Changes to a minibinder designed against ferredoxin

The starting design was a helical minibinder of 64 residues, modelled with its first two helices lying against ferredoxin.

Target sequence: MTSTTTQQQLFQYLEDRFSCAQACTACARACALRASLAASDGTAEEELVRRKGILCAEVCDATCRVLSEQGPADEAGVRVRLEWCRTVCLECAHAFDGQPGAEDGAKACRECAQSCTDLLASLA

Starting design: SFISDYFKPIKELKKLAKNDPDLARRLIRLARRIRFLLSRHGGGDSREFYREIEAILEFLESII

Backbone model:
């Protein structure tokens, strides 16, 4: 049995969870794209962009898979994943700041970090 | 699996959406998002759920 309020709470959770999953996959694509464009003979800043972009893309892809595939019984694991993903996204956004062609990636990273924060609040 | 755990609640929300166009639009948005994610990350069993999500979308889009 569910009340209208309980159904609204479940609906909001599902919206937050899948919005976050979609933000994660969008961020992974943006980070991977920017990392692929980093010059191999570039500056220390370009090398940092490449390394952080690759890491963020991998973490965000894994996070998207967790959010899309794991059931509600795994809440503790989802919480740990979201906290890590948020951290990696913010570090990647900082590495992208001011770097040519990394503006879309930085924005995607910050949006993904915010969606992780919103979903974490929904789990509390 | 994950989709099966949430599929029954989504079906119940569909029933409420019949007389609530704003809820129907929210469910359409959610269902489209799930469809996209299933097409990207789904395994072999995901095709059954993909078809079920498609059916939910067809119904919801017909009533708004």
């Amino acid at each position: 049995m569910t009340s209208t309020t309980t159904q609204q709470q479940l609906f909001q959770y599902l919206e937050d969870r899948f919005s976050c999953a979609q933000a994660c996959t969008a961020c992974a694509r943006a980070c991977a794209l920017r990392a692929s464009l980093a010059a191999s003979d570039g500056t220390a800043e370009e090398e940092l962009v490449r390394r952080k972009g690759i890491l963020c893309a991998e973490v965000c892809d894994a996070t998207c898979r967790v959010l899309s595939e794991q059931g509600p019984a795994d809440e503790a694991g989802v919480r740990v994943r979201l906290e890590w993903c948020r951290t990696v996204c913010l570090e990647c956004a900082h590495a992208f700041d001011g770097q040519p062609g990394a503006e879309d990636g930085a924005k995607a990273c910050r949006e993904c970090a915010q969606s992780c924060t919103d979903l974490l609040a929904s789990l509390a | 699996s994950f989709i099966s755990d949430y599929f029954k609640p989504i079906k119940e929300l569909k029933k409420l959406a019949k007389n609530d166009p704003d809820l129907a639009r929210r469910l359409i948005r959610l269902a489209r998002r799930i469809r996209f994610l299933l097409s990207r990350h789904g395994g072999g069993d995901s095709r059954e759920f993909y078809r079920e999500i498609e059916a939910i979308l067809e119904f919801l889009e017909s009533i708004i």

Residues below belong to the binder unless marked as the target's. Leu13, Leu23, Leu27, Leu30, Ile34 and Leu37 covered a hydrophobic strip formed by target Phe11, Leu14, Phe18 and Ala21. Alongside it, Arg26, Arg33 and Arg40 made polar contacts with target Glu15, Gln22 and Thr25, respectively. Near the N-terminus, Phe2, Asp5 and Tyr6 reached the target loop from Gln70 to Pro72.

All structures and binding outcomes here came from prediction, and none was measured experimentally. Each candidate was built on and compared with the best design so far, called the reference.

(1) The changes p.Phe2Leu + p.Leu37Lys were predicted to impair binding severely, and no reliable complex emerged. Phe2 had lain against target Arg17, Phe18 and Ser68 to Gly71, and Leu37 against target Phe18 and Ala21. Losing the aromatic ring or placing a charge on a nonpolar patch could each have been costly.

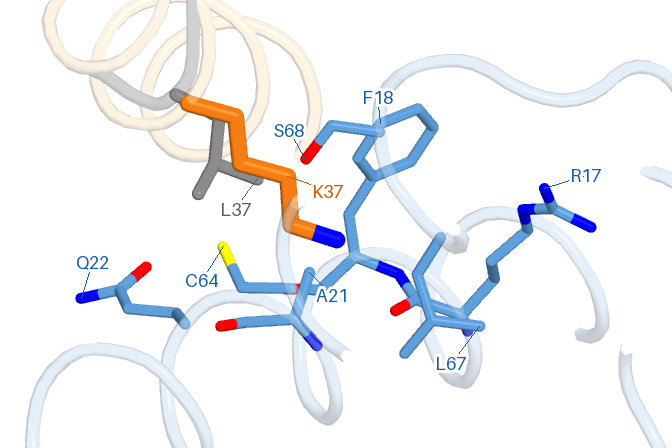
The p.Leu37Lys change overlaid on the reference pose near target Phe18 and Ala21, with the old side chain gray, the new one orange and target residues blue. These views use one predicted model apiece and draw its polar contacts as dashes; the discussion ignores those that don't recur across predictions.

(2) With p.Leu23Val + p.Arg26Lys + p.Leu27Met, binding was expected to suffer greatly, and the pose became uncertain. All three original residues, in the second helix, had touched target Phe11, and Arg26 had formed a salt bridge with target Glu15. Although conservative, the changes together may have spoiled the fit around that ring.

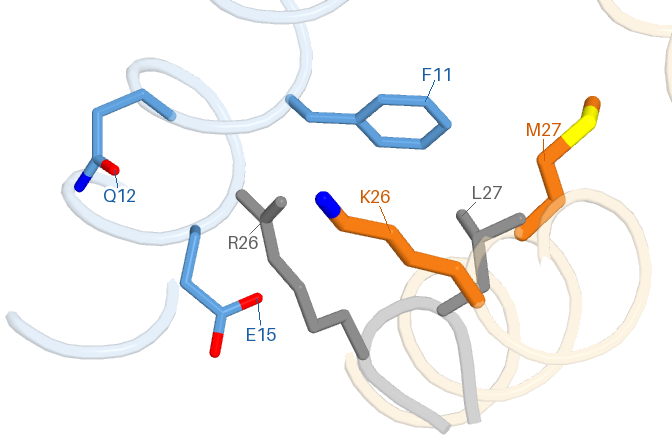
The p.Arg26Lys + p.Leu27Met changes beside target Phe11 and Glu15.

(3) The candidate p.Phe2Pro + p.Phe36Trp + p.Arg40Gln was predicted to improve binding and became the reference. Phe36 had only grazed target Thr25, whereas the larger Trp36 rested on both Gln22 and Thr25 of the target. Gln40 hydrogen-bonded to target Arg29, which might have repelled the former arginine, and His41 took over the hydrogen bond to target Thr25. Pro2 retained only target Glu69 and Gln70, so gains along the second helix plausibly outweighed losses at the N-terminus.

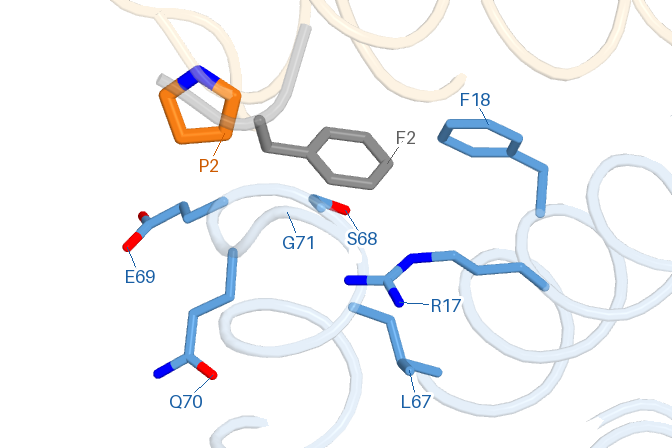
The p.Phe2Pro change near target Arg17, Phe18, Glu69 and Gln70.

(4) Together, p.Ile3Tyr + p.Trp36Glu were expected to hurt badly. Ile3, in the first helix, had scarcely reached target Ser68, while Trp36 had covered target Gln22 and Thr25. No dependable pose remained, possibly because a small, charged glutamate could not replace the broad indole surface.

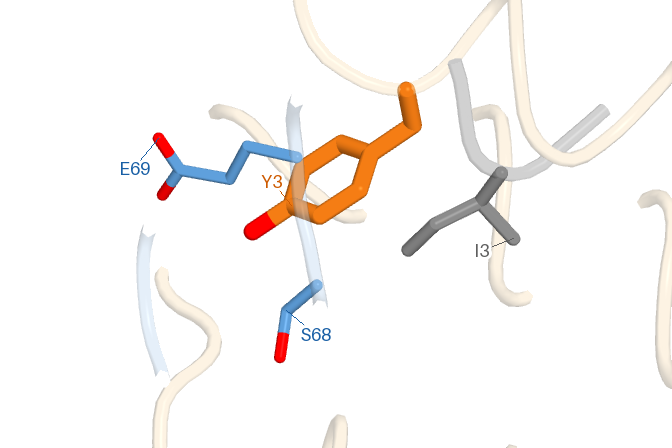
The p.Ile3Tyr change near target Ser68 and Glu69.

(5) A large loss of binding was predicted for p.Arg26Asn + p.Ile34Val + p.Leu37Pro, which could not be placed with confidence. Asparagine lacked the charge that had paired with target Glu15, and valine shortened a side chain touching target Phe18. Proline, having no backbone amide hydrogen, may also have distorted the second helix where it met target Phe18 and Ala21.

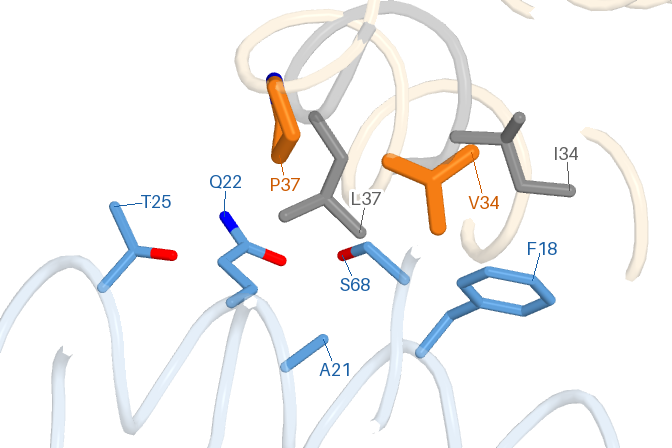
The p.Ile34Val + p.Leu37Pro changes overlaid on the reference pose near target Phe18 and Ala21.

(6) The pair p.Leu23Ile + p.Leu37Pro was predicted to impair binding sharply and gave no reliable pose. Proline within the helix was again a likely cause. However, isoleucine branches closer to the backbone than leucine and might also have fitted poorly against target Phe11.

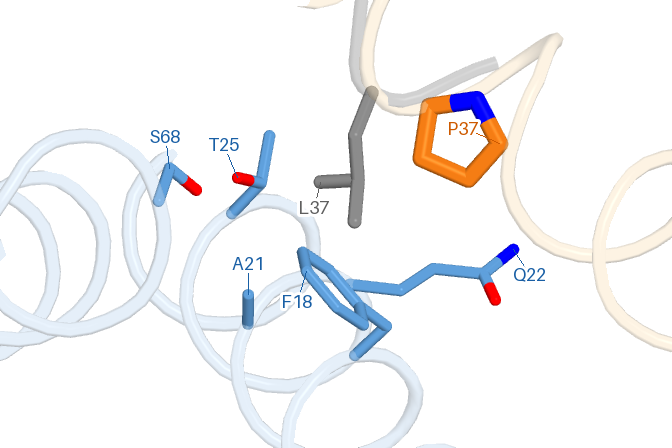
The p.Leu37Pro change beside target Phe18, Ala21 and Gln22.

(7) Introducing p.Ile3Leu + p.Leu23Gly was expected to hurt considerably, and the binder's placement became unclear. Ile3 had made little contact, but Leu23 had helped enclose target Phe11. Glycine removed that side chain and tends to destabilize helices, making it the more probable cause.

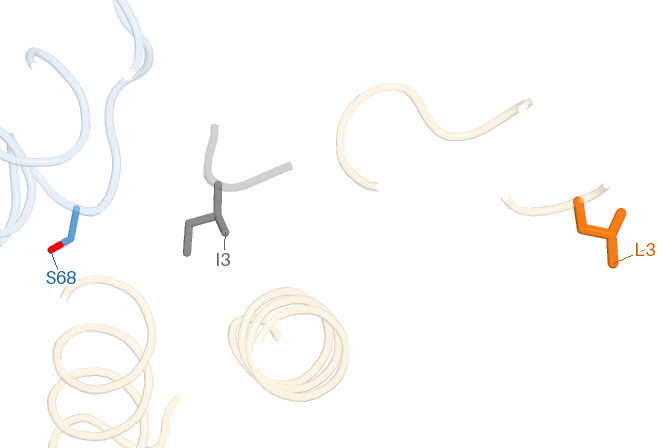
The p.Ile3Leu change overlaid on the reference pose near target Ser68.

(8) For p.Leu13Tyr + p.Arg33Ser, predicted binding was greatly impaired, with no trustworthy complex. Arg33 had stretched across target Phe18, Ser19 and Gln22 and hydrogen-bonded to the last, a span beyond serine's reach. Tyrosine may also have crowded target Phe11, where Leu13 had sat.

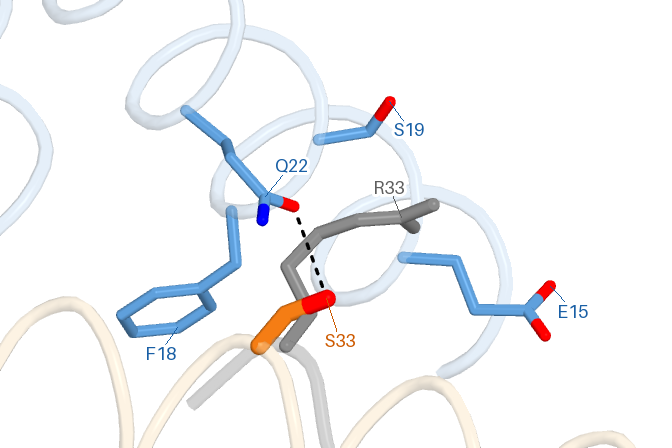
The p.Arg33Ser change beside target Phe18, Ser19 and Gln22.

(9) The combination p.Tyr6Arg + p.Leu30Ser + p.Leu37Gly was predicted to impair binding heavily and left the pose unresolved. Both leucines had touched target Phe18, and Leu30 had also met target Phe11 and Leu14, so much of the hydrophobic face was removed. Tyr6 had hydrogen-bonded to target Arg17, where another arginine risked repulsion.

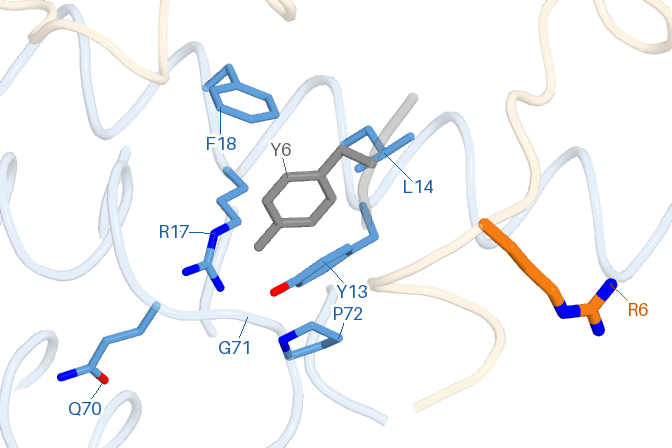
The p.Tyr6Arg change overlaid on the reference pose near target Leu14, Arg17 and Phe18.

(10) The changes p.Ile3Tyr + p.Tyr6His were expected to help and were carried forward. Unlike the isoleucine, Tyr3 reached target Leu10 and Tyr13. His6 gave up target Phe18 and Pro72, but kept hydrogen bonds to target Arg17 and the Gln70 backbone and added one to the target Glu69 backbone. Pro2 lost its contacts, while Phe7 and Phe49 met target Gln70. Since Tyr3 also appeared in candidate 4, either Glu36 caused that loss or Tyr3 needed His6.

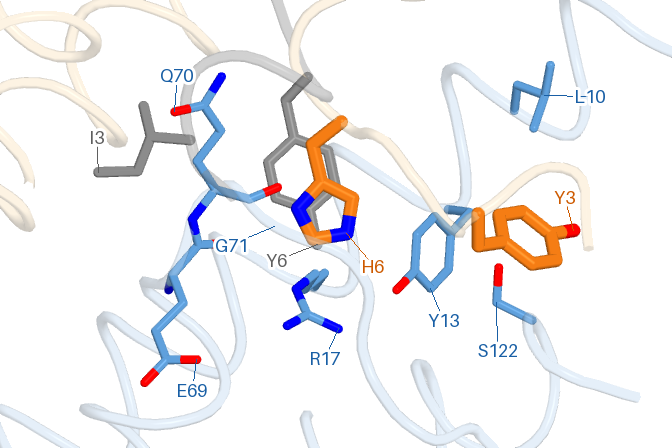
The p.Ile3Tyr + p.Tyr6His changes near target Leu10, Tyr13, Arg17 and Glu69.

(11) Binding was predicted to be impaired by p.Lys14Ala + p.His41Phe + p.Ile63Leu. At the end of the second helix, Phe41 kept histidine's contact with target Cys64 and added target Arg65 and Ser68, but lost target Thr25 and its hydrogen bond. Trp36 also left target Gln22. Positions 14 and 63 made no consistent target contact, though effects on the binder's own fold could not be excluded.

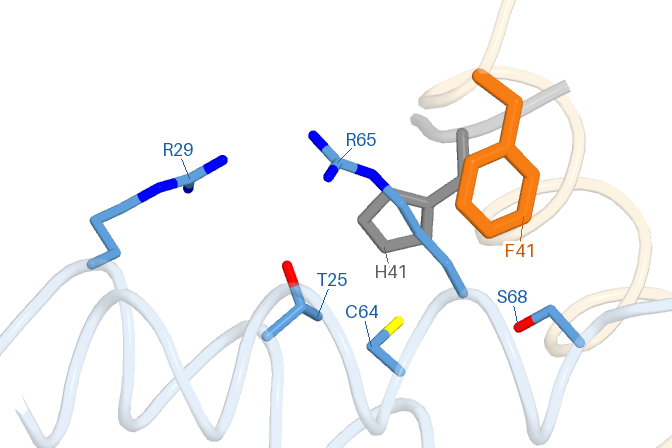
The p.His41Phe change near target Thr25, Cys64, Arg65 and Ser68.

(12) The candidate p.His6Gln + p.Arg26Lys + p.Leu37Val was expected to hurt. Of histidine's contacts, Gln6 retained only the hydrogen bond to the target Glu69 backbone. Lys26 stayed on target Phe11 without the salt bridge to target Glu15. The shorter Val37 lost target Phe18, as did Leu30, and Leu23 left target Phe11. Thinner coverage of both rings may have contributed, despite new contacts elsewhere.

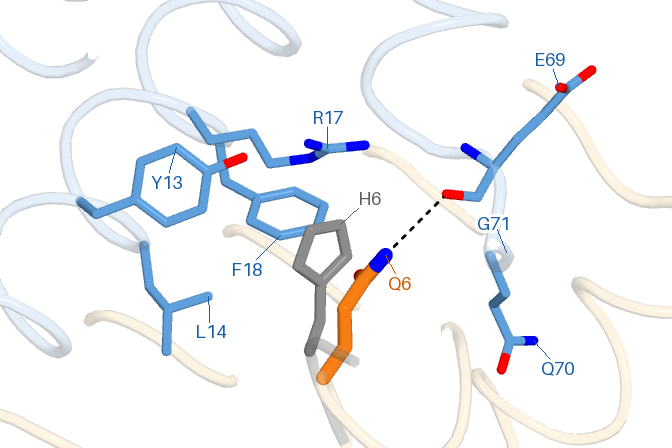
The p.His6Gln change near target Leu14, Arg17, Glu69 and Gln70.

(13) With p.Arg26Asn + p.Leu27Tyr + p.Gln40Glu, binding was predicted to be strongly impaired, and no credible pose formed. Glutamate might have suited target Arg29, the partner of Gln40. Any such benefit was presumably outweighed by losing the charge facing target Glu15 or by forcing a bulky tyrosine against target Phe11.

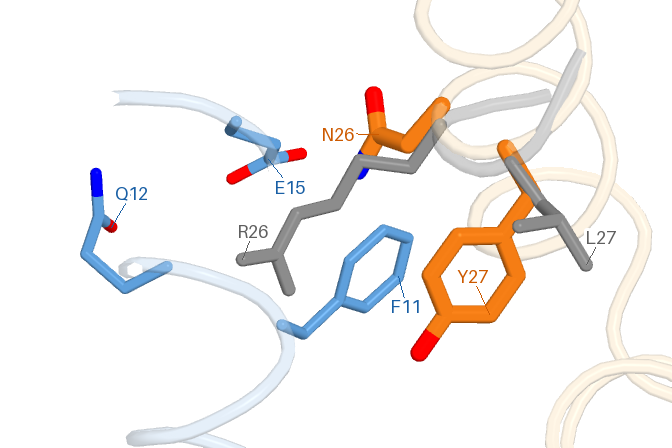
The p.Arg26Asn + p.Leu27Tyr changes overlaid on the reference pose near target Phe11 and Glu15.

(14) The changes p.Leu13Lys + p.Leu37Phe + p.His41Met were expected to hurt severely and left the complex ill defined. Lysine brought charge to a position facing target Phe11, and methionine could not reproduce histidine's hydrogen bond to target Thr25. Phenylalanine, although hydrophobic, may have been too large for leucine's place beside target Phe18 and Ala21.

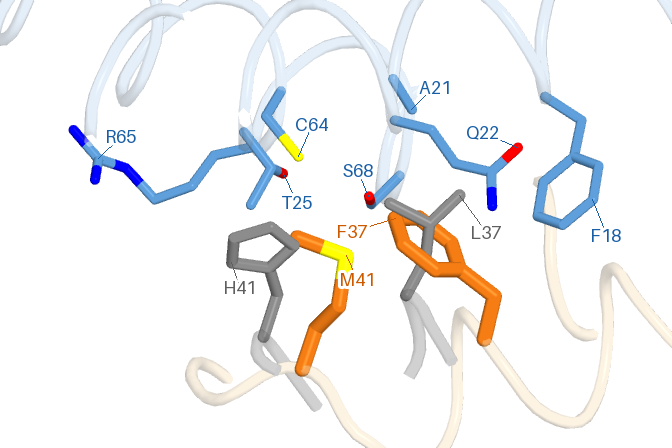
The p.Leu37Phe + p.His41Met changes near target Phe18, Ala21, Thr25 and Cys64.

(15) Improved binding was predicted for p.Asp5Tyr + p.Pro9Ala + p.His41Phe, which became the reference. Asp5 had lacked a consistent partner, whereas Tyr5 lay against target Tyr13, Gly71 and Pro72. Pro9 had only brushed target Leu14, while the helix-favoring Ala9 met both Leu10 and Leu14 of the target. Tyr3 shifted to target Ser68 and Glu69, and His6 left target Arg17. Phe41 made the same contacts as in candidate 11, suggesting that the accompanying changes accounted for the different outcomes.

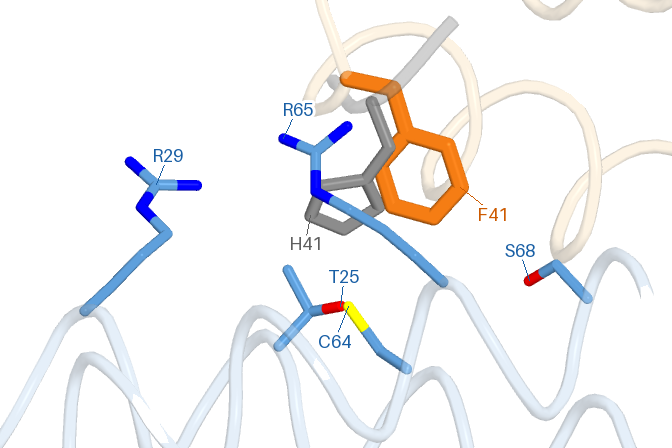
The p.His41Phe change beside target Cys64, Arg65 and Ser68.

(16) Combining p.Phe7Glu + p.Leu37Val + p.Gly42Ser was predicted to impair binding drastically, with no reliable pose. Only Leu37 had been in consistent contact, touching target Phe18, Ala21 and Thr25. Because Val37 had allowed a pose in candidate 12, a charge at position 7 or the loss of a flexible loop glycine may have added damage through the binder's fold.

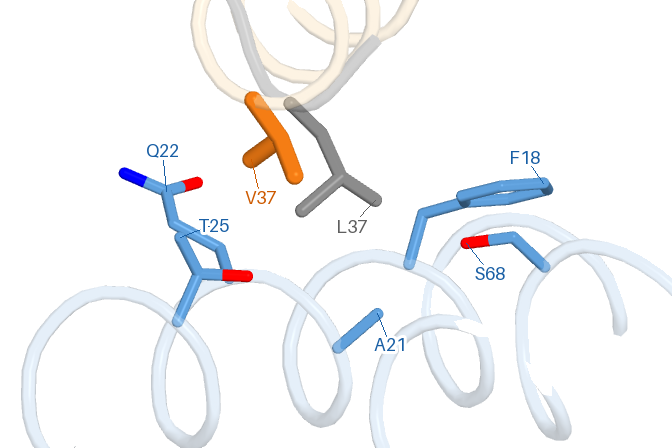
The p.Leu37Val change overlaid on the reference pose near target Phe18, Ala21 and Thr25.

(17) The candidate p.His6Gln + p.Arg29Lys + p.Tyr50Val was expected to hurt greatly. Gln6 preserved histidine's packing, but exchanged hydrogen bonds to target Tyr13 and the Ser68 backbone for bonds to the target Leu67 and Gln70 backbones. Pro2 and Tyr3 lost their contacts, and positions 29 and 50 had no regular partner before or after. The contacts did not readily explain so large a loss.

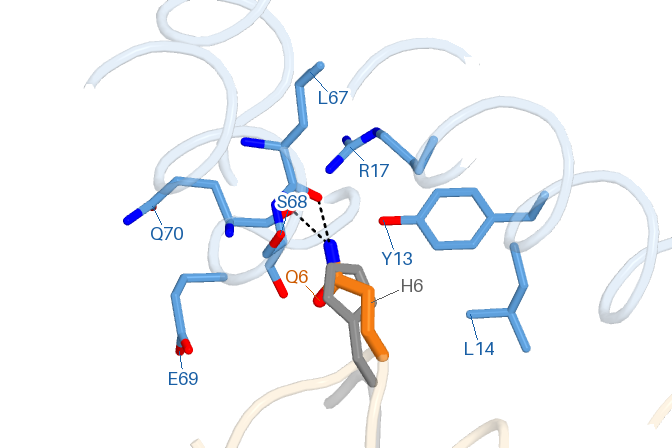
The p.His6Gln change near target Tyr13, Leu14, Leu67, Ser68 and Gln70.

(18) For p.Tyr3Lys + p.Ile34Val, a major impairment of binding was predicted. Tyr3 had rested on target Ser68 and Glu69, whereas Lys3 only skimmed target Gln70 and Gly71. Tyr5 and His6 both left target Tyr13, suggesting that the ring at position 3 had helped seat the first helix. Val34 still touched target Phe18, but its smaller size may also have mattered.

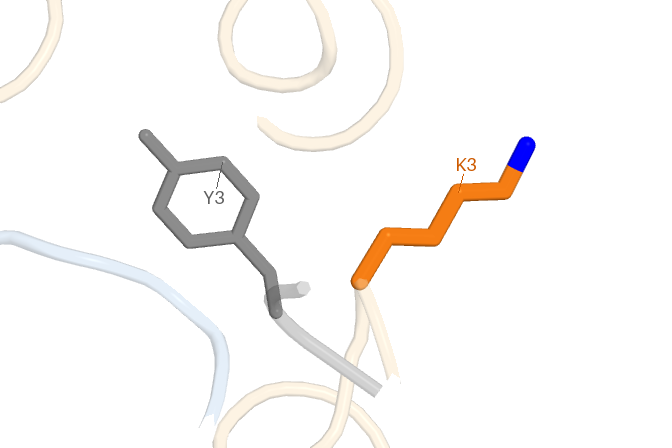
The p.Tyr3Lys change with the reference binder overlaid on the new pose and no target residue near enough to be drawn.

(19) The changes p.Tyr3Glu + p.Tyr5Asn + p.Ala9Tyr were expected to hurt substantially. Glu3 and Asn5 held none of the tyrosines' contacts around the target loop, and His6 lost target Phe18 and its hydrogen bond to the target Ser68 backbone. Tyr9 kept target Leu10 and Leu14 and hydrogen-bonded to the target Gln7 backbone, which apparently could not compensate.

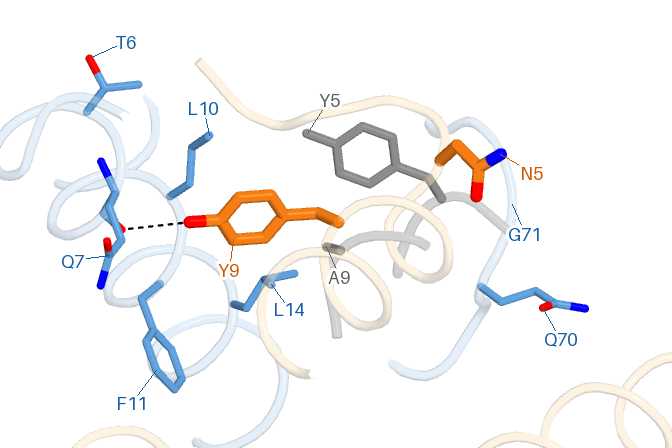
The p.Tyr5Asn + p.Ala9Tyr changes near target Gln7, Leu10, Leu14 and Gln70.

The best design was candidate 15, which carried p.Phe2Pro + p.Ile3Tyr + p.Asp5Tyr + p.Tyr6His + p.Pro9Ala + p.Phe36Trp + p.Arg40Gln + p.His41Phe. It had a confidently modelled interface and was predicted to bind far better than the starting design.

Final design: SPYSYHFKAIKELKKLAKNDPDLARRLIRLARRIRWLLSQFGGGDSREFYREIEAILEFLESII

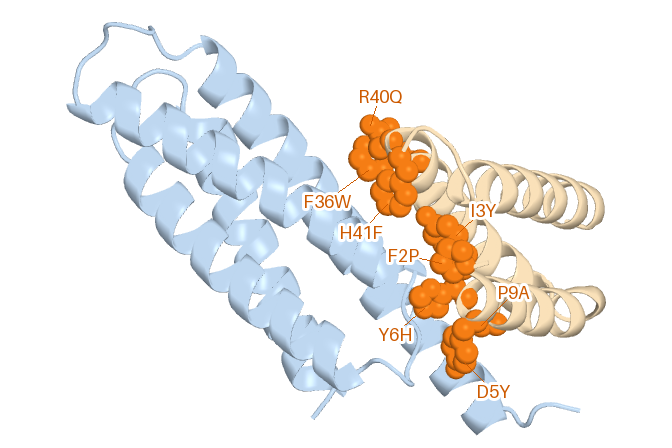
The whole final complex, with the target pale blue, the binder pale orange and side chains differing from the start shown as orange spheres.

Because changes always came in groups, the preferences at individual positions remained inferences. The predictions favored medium-sized aliphatic side chains over target Phe11, Leu14, Phe18 and Ala21, namely leucine at binder positions 13, 23, 27, 30 and 37 and isoleucine at 34. Beside these, they favored arginine at 26 and 33, whose long side chains could cover the target's rings and reach target Glu15 or Gln22.

In the first helix, the predictions favored tyrosines at 3 and 5 around the target loop, a hydrogen-bonding histidine at 6, and alanine at 9 against target Leu10 and Leu14. In the second, they favored tryptophan at 36 over target Gln22 and Thr25 and a neutral hydrogen-bonding glutamine at 40 facing target Arg29, with mixed evidence for phenylalanine at 41. They disfavored charge, glycine, proline or altered bulk on the hydrophobic face, shortening either arginine, and replacing the rings at 3, 5 and 36 with charged or small polar side chains.